Biochemist: The target is a DUF4102 domain-containing protein from Gammaproteobacteria, possibly just one domain of it: MKLCARQVAASRPMVTPYKMTDGGGLYLEVNTNGSKAWRMKYRFGGKEKRLSFGMYPLVSLADAPIIFRRVSHEYIYGSKKY

The starting antibody Fv, numbered sequentially along its heavy (H:) and light (L:) chains, is: VH: QVQLKQSDAELVKPGASVKISCKASGYTATLYGLHWVKQKPEQGLDWIGYIDSEINVIKYNEKFKDKVTLTADKSSSTASMHLNSLTSEDSAVYFCKRGSKGDEYWGQGTTLTVSS VL: DILMTQSHKFMSTSVGDRVSITCKASQDIDYSLAWYQQKPGRSPKVLIYSADVRDTGVPDRFTGSGSGTDFTLTISNVQSEDLTDYFCQQSYKVPLTFGVGTKLELK

The two are predicted to dock like this:
């Protein structure tokens, strides 16, 4: 399900980091220091890895899905064989 | 901007109890979750526990659950750690720490000496 | 509990060198790893969180890397003020646990 502004505004640091999904592999990671990073997970060489698009709110709730779609297209096609 | 000020060093007898406090001040005195950490000389650090009174969450490391009680008072922006039945093994420096808005803040440490 | 192992208690280096401090977790902790610096008599100071993100104001000569179980703090162009204690901490699972630390000394 897609994140909304209320969910992000209500998010706060917890004892451990946690993820808030926006769908399709895009998520906002809330760290224990309160930083919020837009990330996607992908697989490479059988291992799950992550890619960062920057921090909320500099990368806004509206912009993150747009950047995600652009990066996913380029990364999936570009990283397939390498 | 945010500062965590801990109470002064304590010298106490075995068997006694002590309260170590951690007061938040600065930009916002809101107490997000606060961690407590024990450090003995020449040894590593031990995570004691975590308290967030805004959402009523308290977590303890099992090795400290019978030794430590964590409390917080929102009106004074002060969190406290109560240690009971003190022994020489409790002699250490105790720290509080908190994250806020992408930064991590530590108290200056409180030295506890348990001496017979 | 997740055991955090730093294989070297002491490492010798010279100013200007490149040094790597390692930390191994007893189970997969994803990227939930922080590196701390601590000078004698002072509170710990976070250098790196989330395995590879520098905290605000930390010089870019400090680099964190790794995921899963194996993590590295690399200090390039070591400065004299860097000759102190470094330890890792996992935040993946309660109880949070620390490595015993690595002391970086002048060769």
């Amino acid at each position: 399900m897609k994140l909304c502004a209320r969910q992000v505004a209500a998010s706060r640091p917890m004892v451990t980091p946690y993820k808030m999904t926006d769908g399709g592999g895009l998520y906002l990671e809330v760290n224990t220091n309160g930083s919020k990073a837009w990330r996607m997970k992908y697989r490479f060489g059988g291992k799950e890895k992550r890619l960062s698009f920057g921090m909320y709110p500099l990368v806004s709730l509206a912009d993150a899905p747009i950047i995600f779609r652009r990066v996913s297209h380029e990364y999936i096609y570009g990283s397939k064989k390498y | 901007q945010v500062q965590l000020k801990q109470s002064d060093a304590e010298l106490v007898k075995p068997g006694a109890s002590v309260k170590i406090s951690c007061k938040a001040s600065g930009y916002t005195a809101t107490l997000y979750g606060l961690h407590w950490v024990k450090q003995k000389p020449e040894q590593g650090l031990d995570w004691i526990g975590y308290i967030d009174s805004e959402i009523n969450v308290i977590k303890y490391n099992e090795k400290f659950k019978d030794k430590v009680t964590l409390t917080a008072d929102k009106s004074s922006s002060t969190a406290s750690m109560h240690l009971n039945s003190l022994t020489s093994e409790d002699s250490a420096v105790y720290f509080c720490k908190r994250g806020s808005k992408g930064d991590e803040y530590w108290g200056q440490g409180t030295t506890l000496t348990v001496s017979s | 509990d997740i055991l955090m192992t730093q294989s070297h208690k002491f490492m010798s280096t010279s100013v200007g060198d490149r040094v790597s401090i390692t930390c191994k977790a007893s189970q997969d902790i994803d990227y939930s790893l922080a590196w701390y610096q601590q000078k004698p008599g002072r509170s710990p100071k976070v250098l790196i969180y989330s395995a590879d993100v520098r905290d605000t104001g930390v010089p870019d000569r400090f680099t964190g890397s790794g995921s899963g179980t194996d993590f590295t703090l690399t200090i390039s162009n070591v400065q004299s003020e860097d000759l102190t204690d470094y330890f890792c901490q996992q935040s993946y699972k309660v109880p949070l646990t620390f490595g015993v630390g690595t002391k970086l000394e002048l060769k």

Structural biologist: Every structure and binding effect here is computed rather than measured.

Biochemist: The first trial makes H:Y32R, L:D30E, L:Y31F and L:S91Y. In order, the old residues rest on target Pro13, pair with Lys19, lie against Arg50, and graze Thr16 and Pro17. Is the variant predicted to bind less or more avidly than the start?

Structural biologist: Far less avidly. No reliable pose emerges, so the cause is unclear. The start remains the baseline.

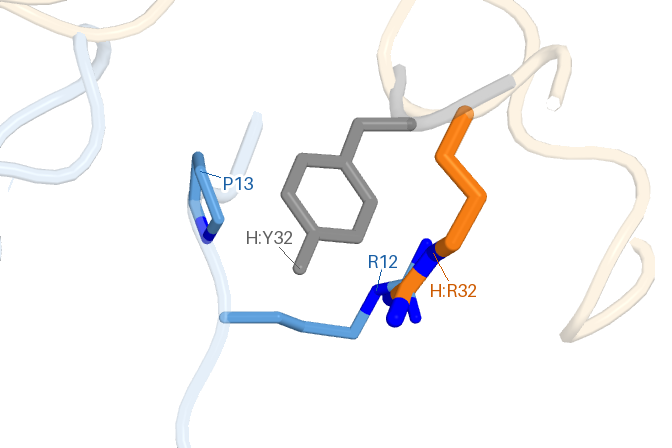
H:Y32R laid onto the earlier pose near target Arg12 and Pro13, with the old side chain gray, the new orange and target residues blue. Here and below, any dashes link polar atoms that lie close in one sampled model; the text goes by what most predictions agree on, which may be fewer bonds.

Biochemist: Next come H:L31F, H:D103F, L:V53T and L:S91T. The originals only brush the target, at Arg12, Asn33, Arg39/Met55 and Thr16/Pro17 respectively. Does the set hurt or help predicted binding?

Structural biologist: It helps, and all four enter the baseline. L:Thr53 hydrogen-bonds to target Arg39, L:Thr91 settles against Pro17, and backbone hydrogen bonds link H:Phe31 to Arg12 and L:Tyr31 to Arg50. Threonine offers valine's shape plus a hydroxyl, which plausibly suits an arginine neighbour, but no change can take sole credit.

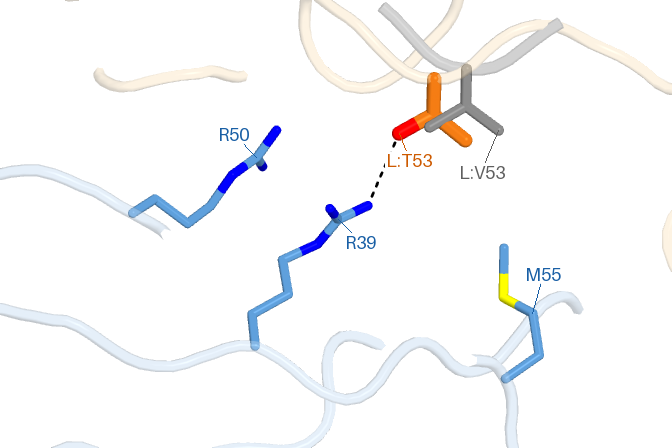
L:V53T with target Arg39, Arg50 and Met55.

Biochemist: Take H:Y50P, H:G99S, L:Y49W and L:T91S. H:Tyr50 covers target Met14 and Val15, H:Gly99 skims Thr32 and Asn33, L:Tyr49 meets Asn31 and hydrogen-bonds to Ser35, and L:Thr91 sits on Pro17. Is predicted binding better, or not?

Structural biologist: Not. It's much worse. L:Trp49 spreads over more target surface and H:Ser99 bonds to the Thr32 backbone, but the heavy chain loses Met14 and some hold on Arg12. Proline may distort the strand supporting CDR-H2.

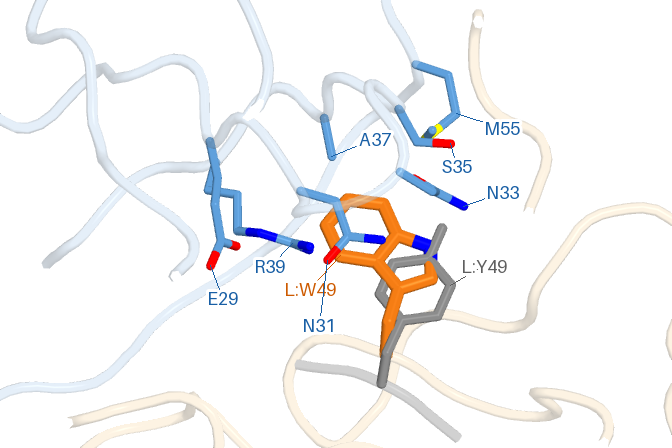
L:Y49W with target Glu29, Asn31, Ser35 and Met55.

Biochemist: Now H:D52G, H:I55D, H:F103A and L:Y49M. H:Asp52 salt-bridges target Arg12, H:Ile55 leans on Arg12 and Met14, H:Phe103 grazes Asn33, and L:Tyr49 engages Asn31 and Ser35. How would you characterise the impact on the modelled bound state?

Structural biologist: It is destabilised. Neither H:Gly52 nor H:Asp55 keeps a steady contact, and L:Met49 only skims the target. Moving the negative charge along the loop apparently cannot replace a well-placed salt bridge.

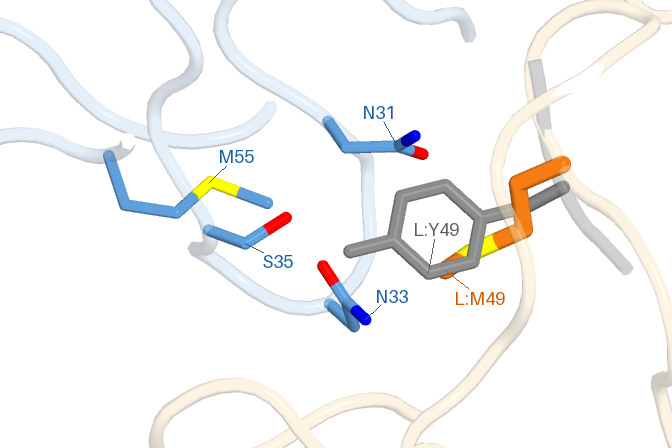
L:Y49M with target Asn31, Asn33 and Ser35.

Biochemist: Consider H:G99L, H:S100N, L:D30N and L:S50Y. Both heavy-chain residues lie lightly against target Asn33, L:Asp30 pairs with Lys19, and L:Ser50 hydrogen-bonds to Glu29, Arg39 and Arg50. Claim: this is a better predicted binder than the baseline. Agree or disagree?

Structural biologist: Disagree; it scores as a far weaker binder, with no trustworthy pose. Asparagine lacks the charge for a salt bridge, and tyrosine may be too large for serine's polar niche.

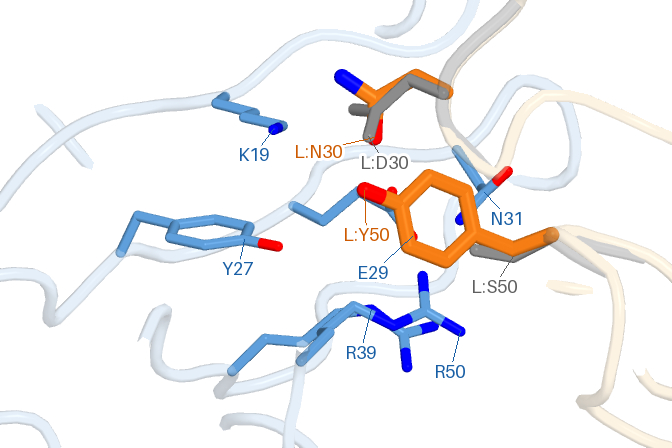
L:S50Y and L:D30N laid onto the earlier pose near target Lys19, Glu29, Arg39 and Arg50.

Biochemist: Another trial combines H:L34I, H:F103D, L:T91S and L:Y92D. H:Leu34 has no steady target contact, H:Phe103 brushes Asn33, L:Thr91 rests on Pro17, and L:Tyr92 grazes Thr16. Less or more avid binding in the prediction?

Structural biologist: Much less avid. New backbone bonds reach target Asn33, but H:Tyr32 leaves Asn33 and Gly34, L:Ser91 loosens from Pro17, and L:Asp30 nears the like-charged Glu29. Lost packing and repulsion may outweigh the gains.

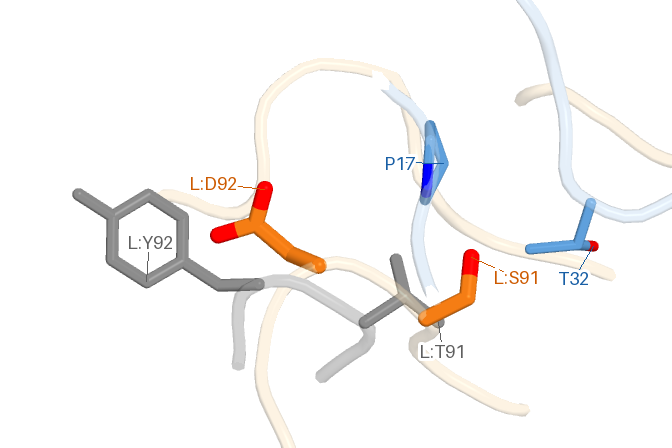
L:T91S and L:Y92D with target Pro17 and Thr32.

Biochemist: What about L:Y31F and L:S50G? The tyrosine lies along target Arg50 and bonds to its backbone; the serine bonds to Glu29, Arg39 and Arg50. Do they hurt or help in the model?

Structural biologist: They hurt. L:Phe31 still lies against target Arg50, but without the hydrogen bond, and L:Gly50 keeps only a backbone bond to Arg39. L:Asp52 and L:Thr53 lose their arginine partners too. Despite new salt bridges elsewhere, this polar patch seems to need at least one of the removed hydroxyls.

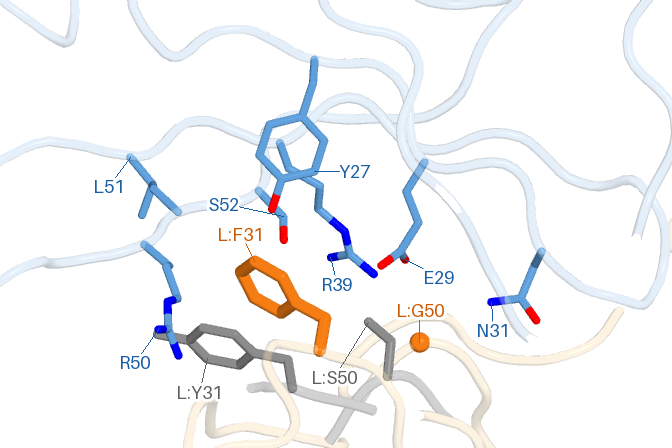
L:Y31F and L:S50G with target Glu29, Arg39, Arg50 and Leu51.

Biochemist: Then H:F31L, H:G99D, H:S100Y and H:F103D. H:Phe31 has a backbone bond with target Arg12, and the others skim Asn33. Is binding expected to be better, or not?

Structural biologist: Not; it's far worse, and the complex cannot be placed reliably. Reshaping CDR-H3 may be responsible, though no contacts confirm that.

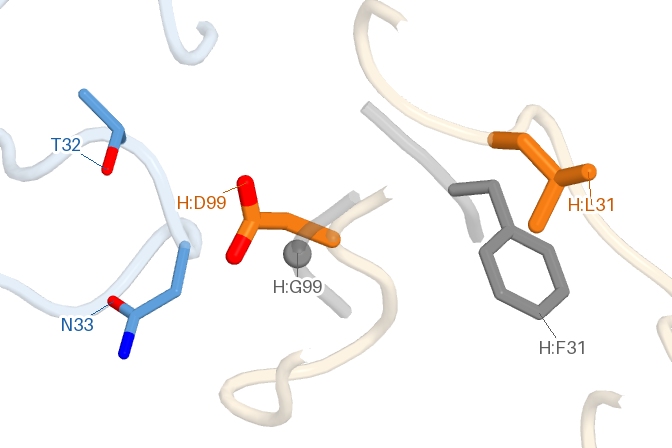
H:G99D and H:F31L with target Thr32 and Asn33.

Biochemist: Next are H:F31I, H:S100D, H:G102F and L:Y31F. H:Phe31 bonds to target Arg12, H:Ser100 brushes Asn33, H:Gly102 bonds to Asn33 backbone to backbone, and L:Tyr31 holds Arg50. What happens to the computed bound state?

Structural biologist: It is strongly destabilised, leaving no dependable pose. One possibility is that phenylalanine cannot fit where glycine brings the backbones together.

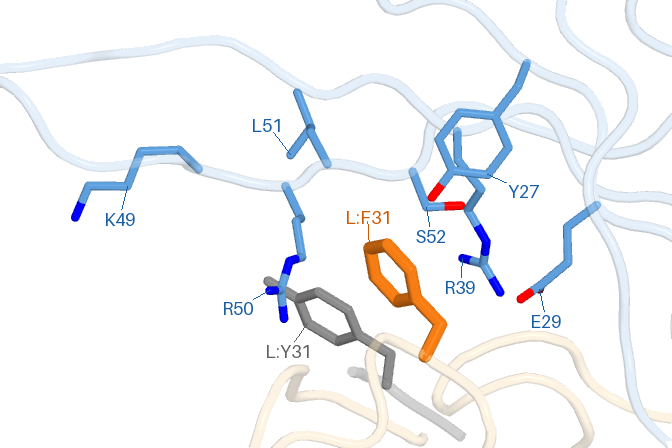
L:Y31F with target Glu29, Arg39 and Arg50.

Biochemist: Take H:G99F, H:S100Y, H:G102F and L:S50R. The heavy-chain trio borders target Asn33, with H:Gly102 bonded to it, while L:Ser50 links Glu29, Arg39 and Arg50. Claim: predicted binding improves. Agree or disagree?

Structural biologist: Disagree; it falls sharply, and the pose is uncertain. Aromatic rings could crowd CDR-H3, and the new arginine would face the target's own arginines.

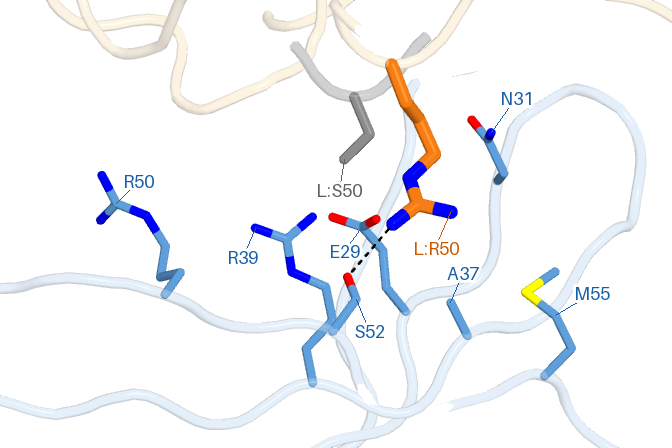
L:S50R with target Glu29, Arg39 and Arg50.

Biochemist: Now H:D52E, H:G99Y, L:D55N and L:Y92A. H:Asp52 pairs with target Arg12, H:Gly99 and L:Asp55 graze Asn33, and L:Tyr92 grazes Thr16. Is the modelled binding less or more avid?

Structural biologist: Far less avid, with no credible pose to inspect. Every replacement of H:Gly99 has accompanied a large loss, hinting that the loop needs glycine's smallness or flexibility, though it never changes alone.

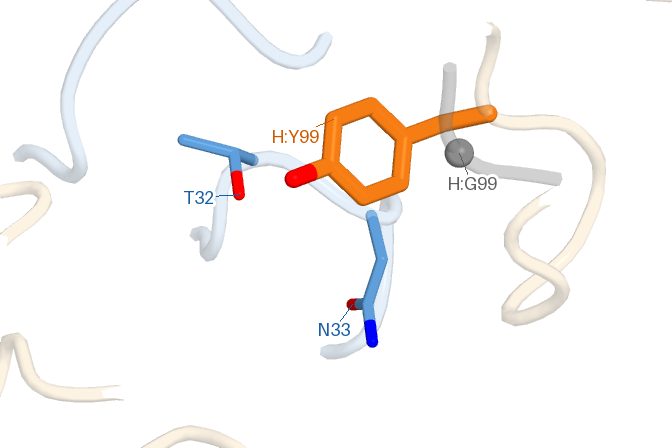
H:G99Y with target Thr32 and Asn33.

Biochemist: Consider H:Y50W, H:G102R, L:Y31R and L:Y92S. In order, the old residues cover target Met14 and Val15, bond to Asn33, hold Arg50, and brush Thr16. Does this hurt or help predicted binding?

Structural biologist: It hurts badly. H:Trp50 and H:Arg102 preserve the old contacts, but L:Arg31 sits beside target Arg39, and L:Ser50 loses bonds to Arg39 and Arg50. Charge repulsion probably contributes.

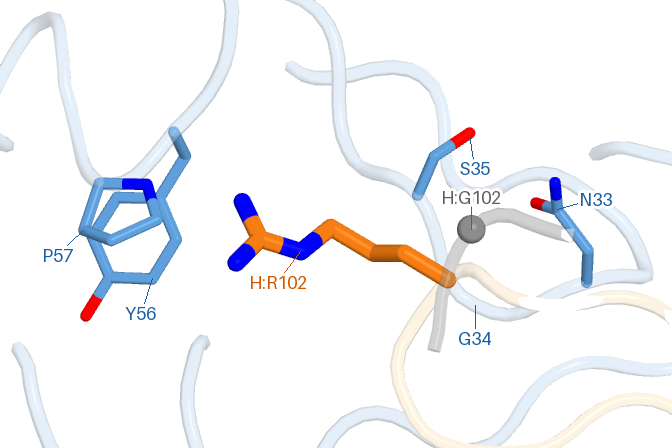
H:G102R with target Asn33, Gly34 and Ser35.

Biochemist: What of H:F31L with H:L34A? H:Phe31 has its backbone bond with target Arg12, and H:Leu34 makes no lasting target contact. Is computed binding better, or not?

Structural biologist: Better, yes, and both join the baseline. H:Leu31 keeps the bond, H:Ala34 stays clear of the target, and H:Tyr50 loses Met14, so the contacts don't explain the gain. Perhaps smaller side chains let CDR-H1 settle differently.

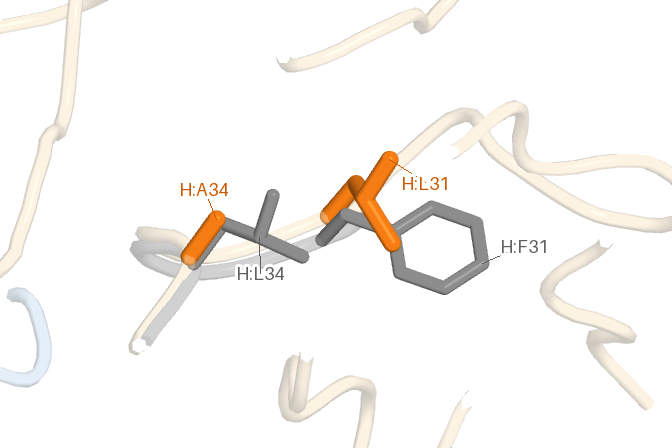
H:F31L and H:L34A, with no target residue near enough to draw.

Biochemist: Next, H:K101G and H:G102N. The lysine skims target Asn33, and the glycine hydrogen-bonds to it through the backbone. How would you characterise the modelled effect on the bound state?

Structural biologist: It is greatly destabilised. Both new residues merely brush the target, and the bonds from position H:102 to Asn33 vanish. Shifting the glycine by one place probably alters the loop's turn.

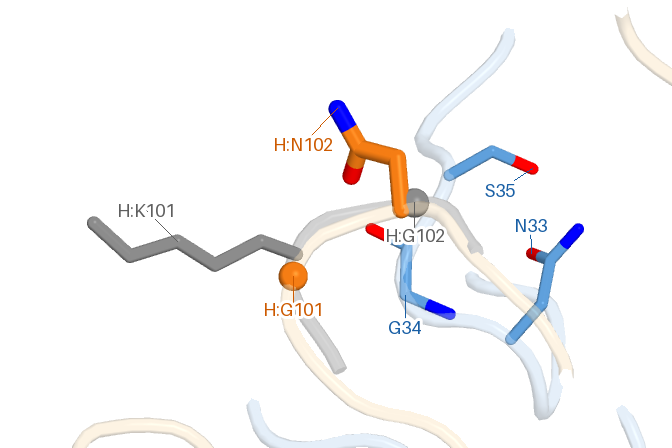
H:G102N and H:K101G with target Asn33, Gly34 and Ser35.

Biochemist: Take H:F103L and L:Y31D. H:Phe103 grazes target Asn33, while L:Tyr31 lies along Arg50 and bonds to its backbone. Claim: this variant is predicted to bind better. Agree or disagree?

Structural biologist: Disagree; it comes out worse. L:Asp31 salt-bridges target Lys19, Arg39 and Arg50, but it also approaches Glu29, and L:Ser50 loses its bonds to both arginines. Extra charge pairing seems a poor trade for that network, although H:F103L may share the blame.

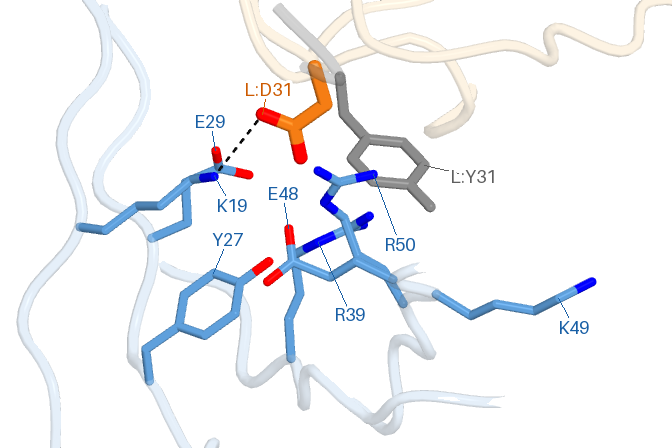
L:Y31D with target Lys19, Glu29, Arg39 and Arg50.

Biochemist: Now H:G102A and L:L96G. The glycine bonds to target Asn33, and the leucine lightly touches Val15 and Thr16. Less or more avid, by prediction?

Structural biologist: Much less avid. H:Ala102 keeps the bonds and reaches target Ser35, while L:Gly96 loses contact, so the contacts explain little. Alanine may strain the turn, or removing leucine may leave a cavity between the antibody's chains.

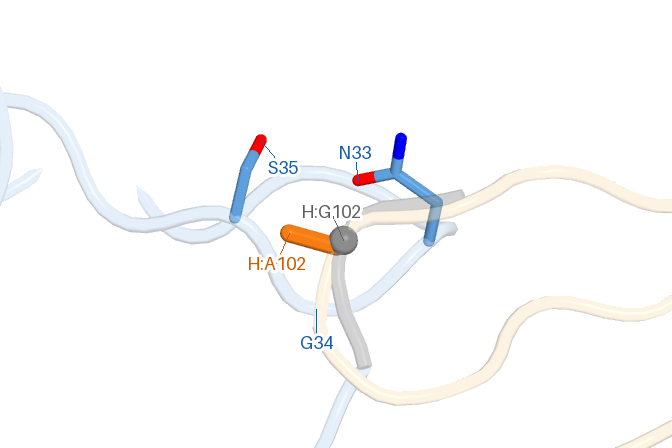
H:G102A with target Asn33, Gly34 and Ser35.

Biochemist: Consider H:Y32E and L:T91Q. H:Tyr32 rests against target Pro13, Asn33 and Gly34, and L:Thr91 against Pro17. Do they hurt or help expected binding?

Structural biologist: They hurt severely, and no convincing pose remains. Long polar side chains are probably poor substitutes for a ring and a compact branch lying against prolines.

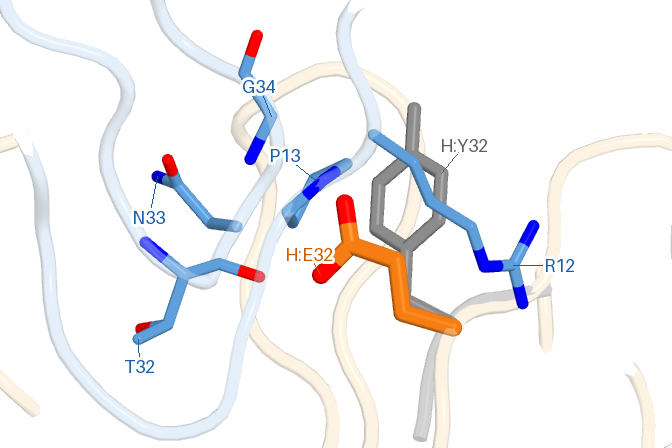
H:Y32E laid onto the earlier pose near target Pro13, Asn33 and Gly34.

Biochemist: Then H:Y50A, H:F103L, L:Y49H and L:D55S. H:Tyr50 sits on target Val15, L:Tyr49 on Asn31, and the other two skim Asn33. Is predicted binding better, or not?

Structural biologist: Not. It's much worse. L:His49 bonds to target Asn31 and Asn33, but H:Trp47 leaves Val15, and the backbone bonds from H:Leu31 to Arg12 and L:Tyr31 to Arg50 disappear. Shrinking H:Tyr50 may loosen the pocket around Val15.

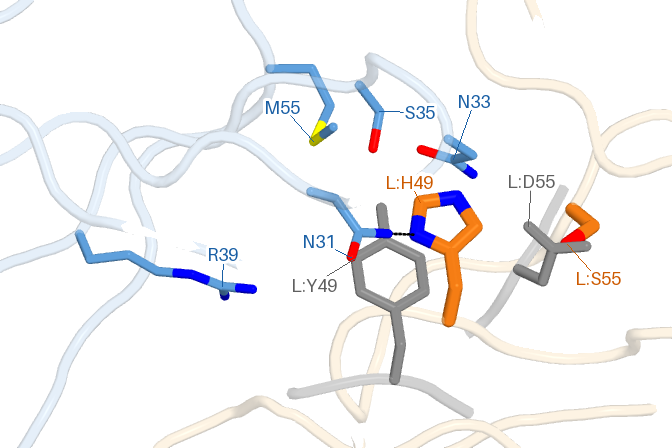
L:Y49H and L:D55S with target Asn31, Asn33 and Ser35.

Biochemist: Which design is best overall?

Structural biologist: The one carrying H:L34A, H:D103F, L:V53T and L:S91T, with H:Leu31 restored. It has a confidently modelled interface and is predicted to bind far better than the start: VH: QVQLKQSDAELVKPGASVKISCKASGYTATLYGAHWVKQKPEQGLDWIGYIDSEINVIKYNEKFKDKVTLTADKSSSTASMHLNSLTSEDSAVYFCKRGSKGFEYWGQGTTLTVSS VL: DILMTQSHKFMSTSVGDRVSITCKASQDIDYSLAWYQQKPGRSPKVLIYSADTRDTGVPDRFTGSGSGTDFTLTISNVQSEDLTDYFCQQTYKVPLTFGVGTKLELK

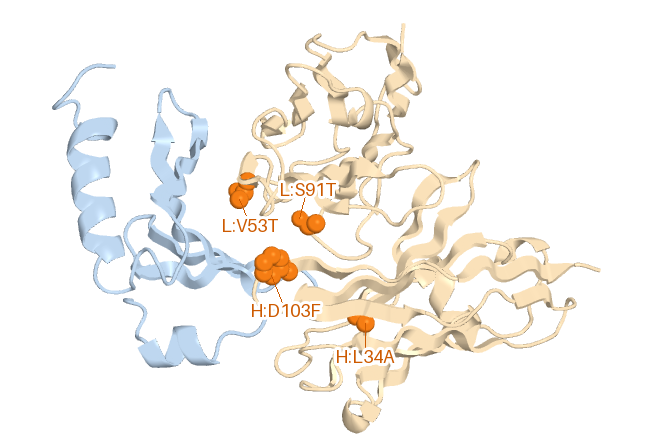
The whole final complex, target pale blue and binder pale orange, with side chains that differ from the start as orange spheres.

Biochemist: What does this target want from a binder?

Structural biologist: The predictions favor aromatic and aliphatic packing on its loops: H:His35, H:Trp47, H:Tyr50 and L:Val94 around target Val15, H:Tyr32 on Pro13, and compact L:Thr91 on Pro17. They favor well-placed aspartates, with H:Asp52, L:Asp30 and L:Asp52 meeting target Arg12, Lys19 and Arg50 respectively. The patch of target Glu29, Arg39 and Arg50 suits neutral hydroxyl-bearing residues, namely L:Tyr31, L:Ser50 and L:Thr53, while Asn31 takes the ring of L:Tyr49. Near target Asn33, glycines at H:99 and H:102 appear to allow a close backbone approach.

Since the changes come in groups, individual causes remain inferences. Still, the predictions argue against side chains at those glycines, bulk at L:50, either charge at L:31, and trading established packing for extra polar contacts.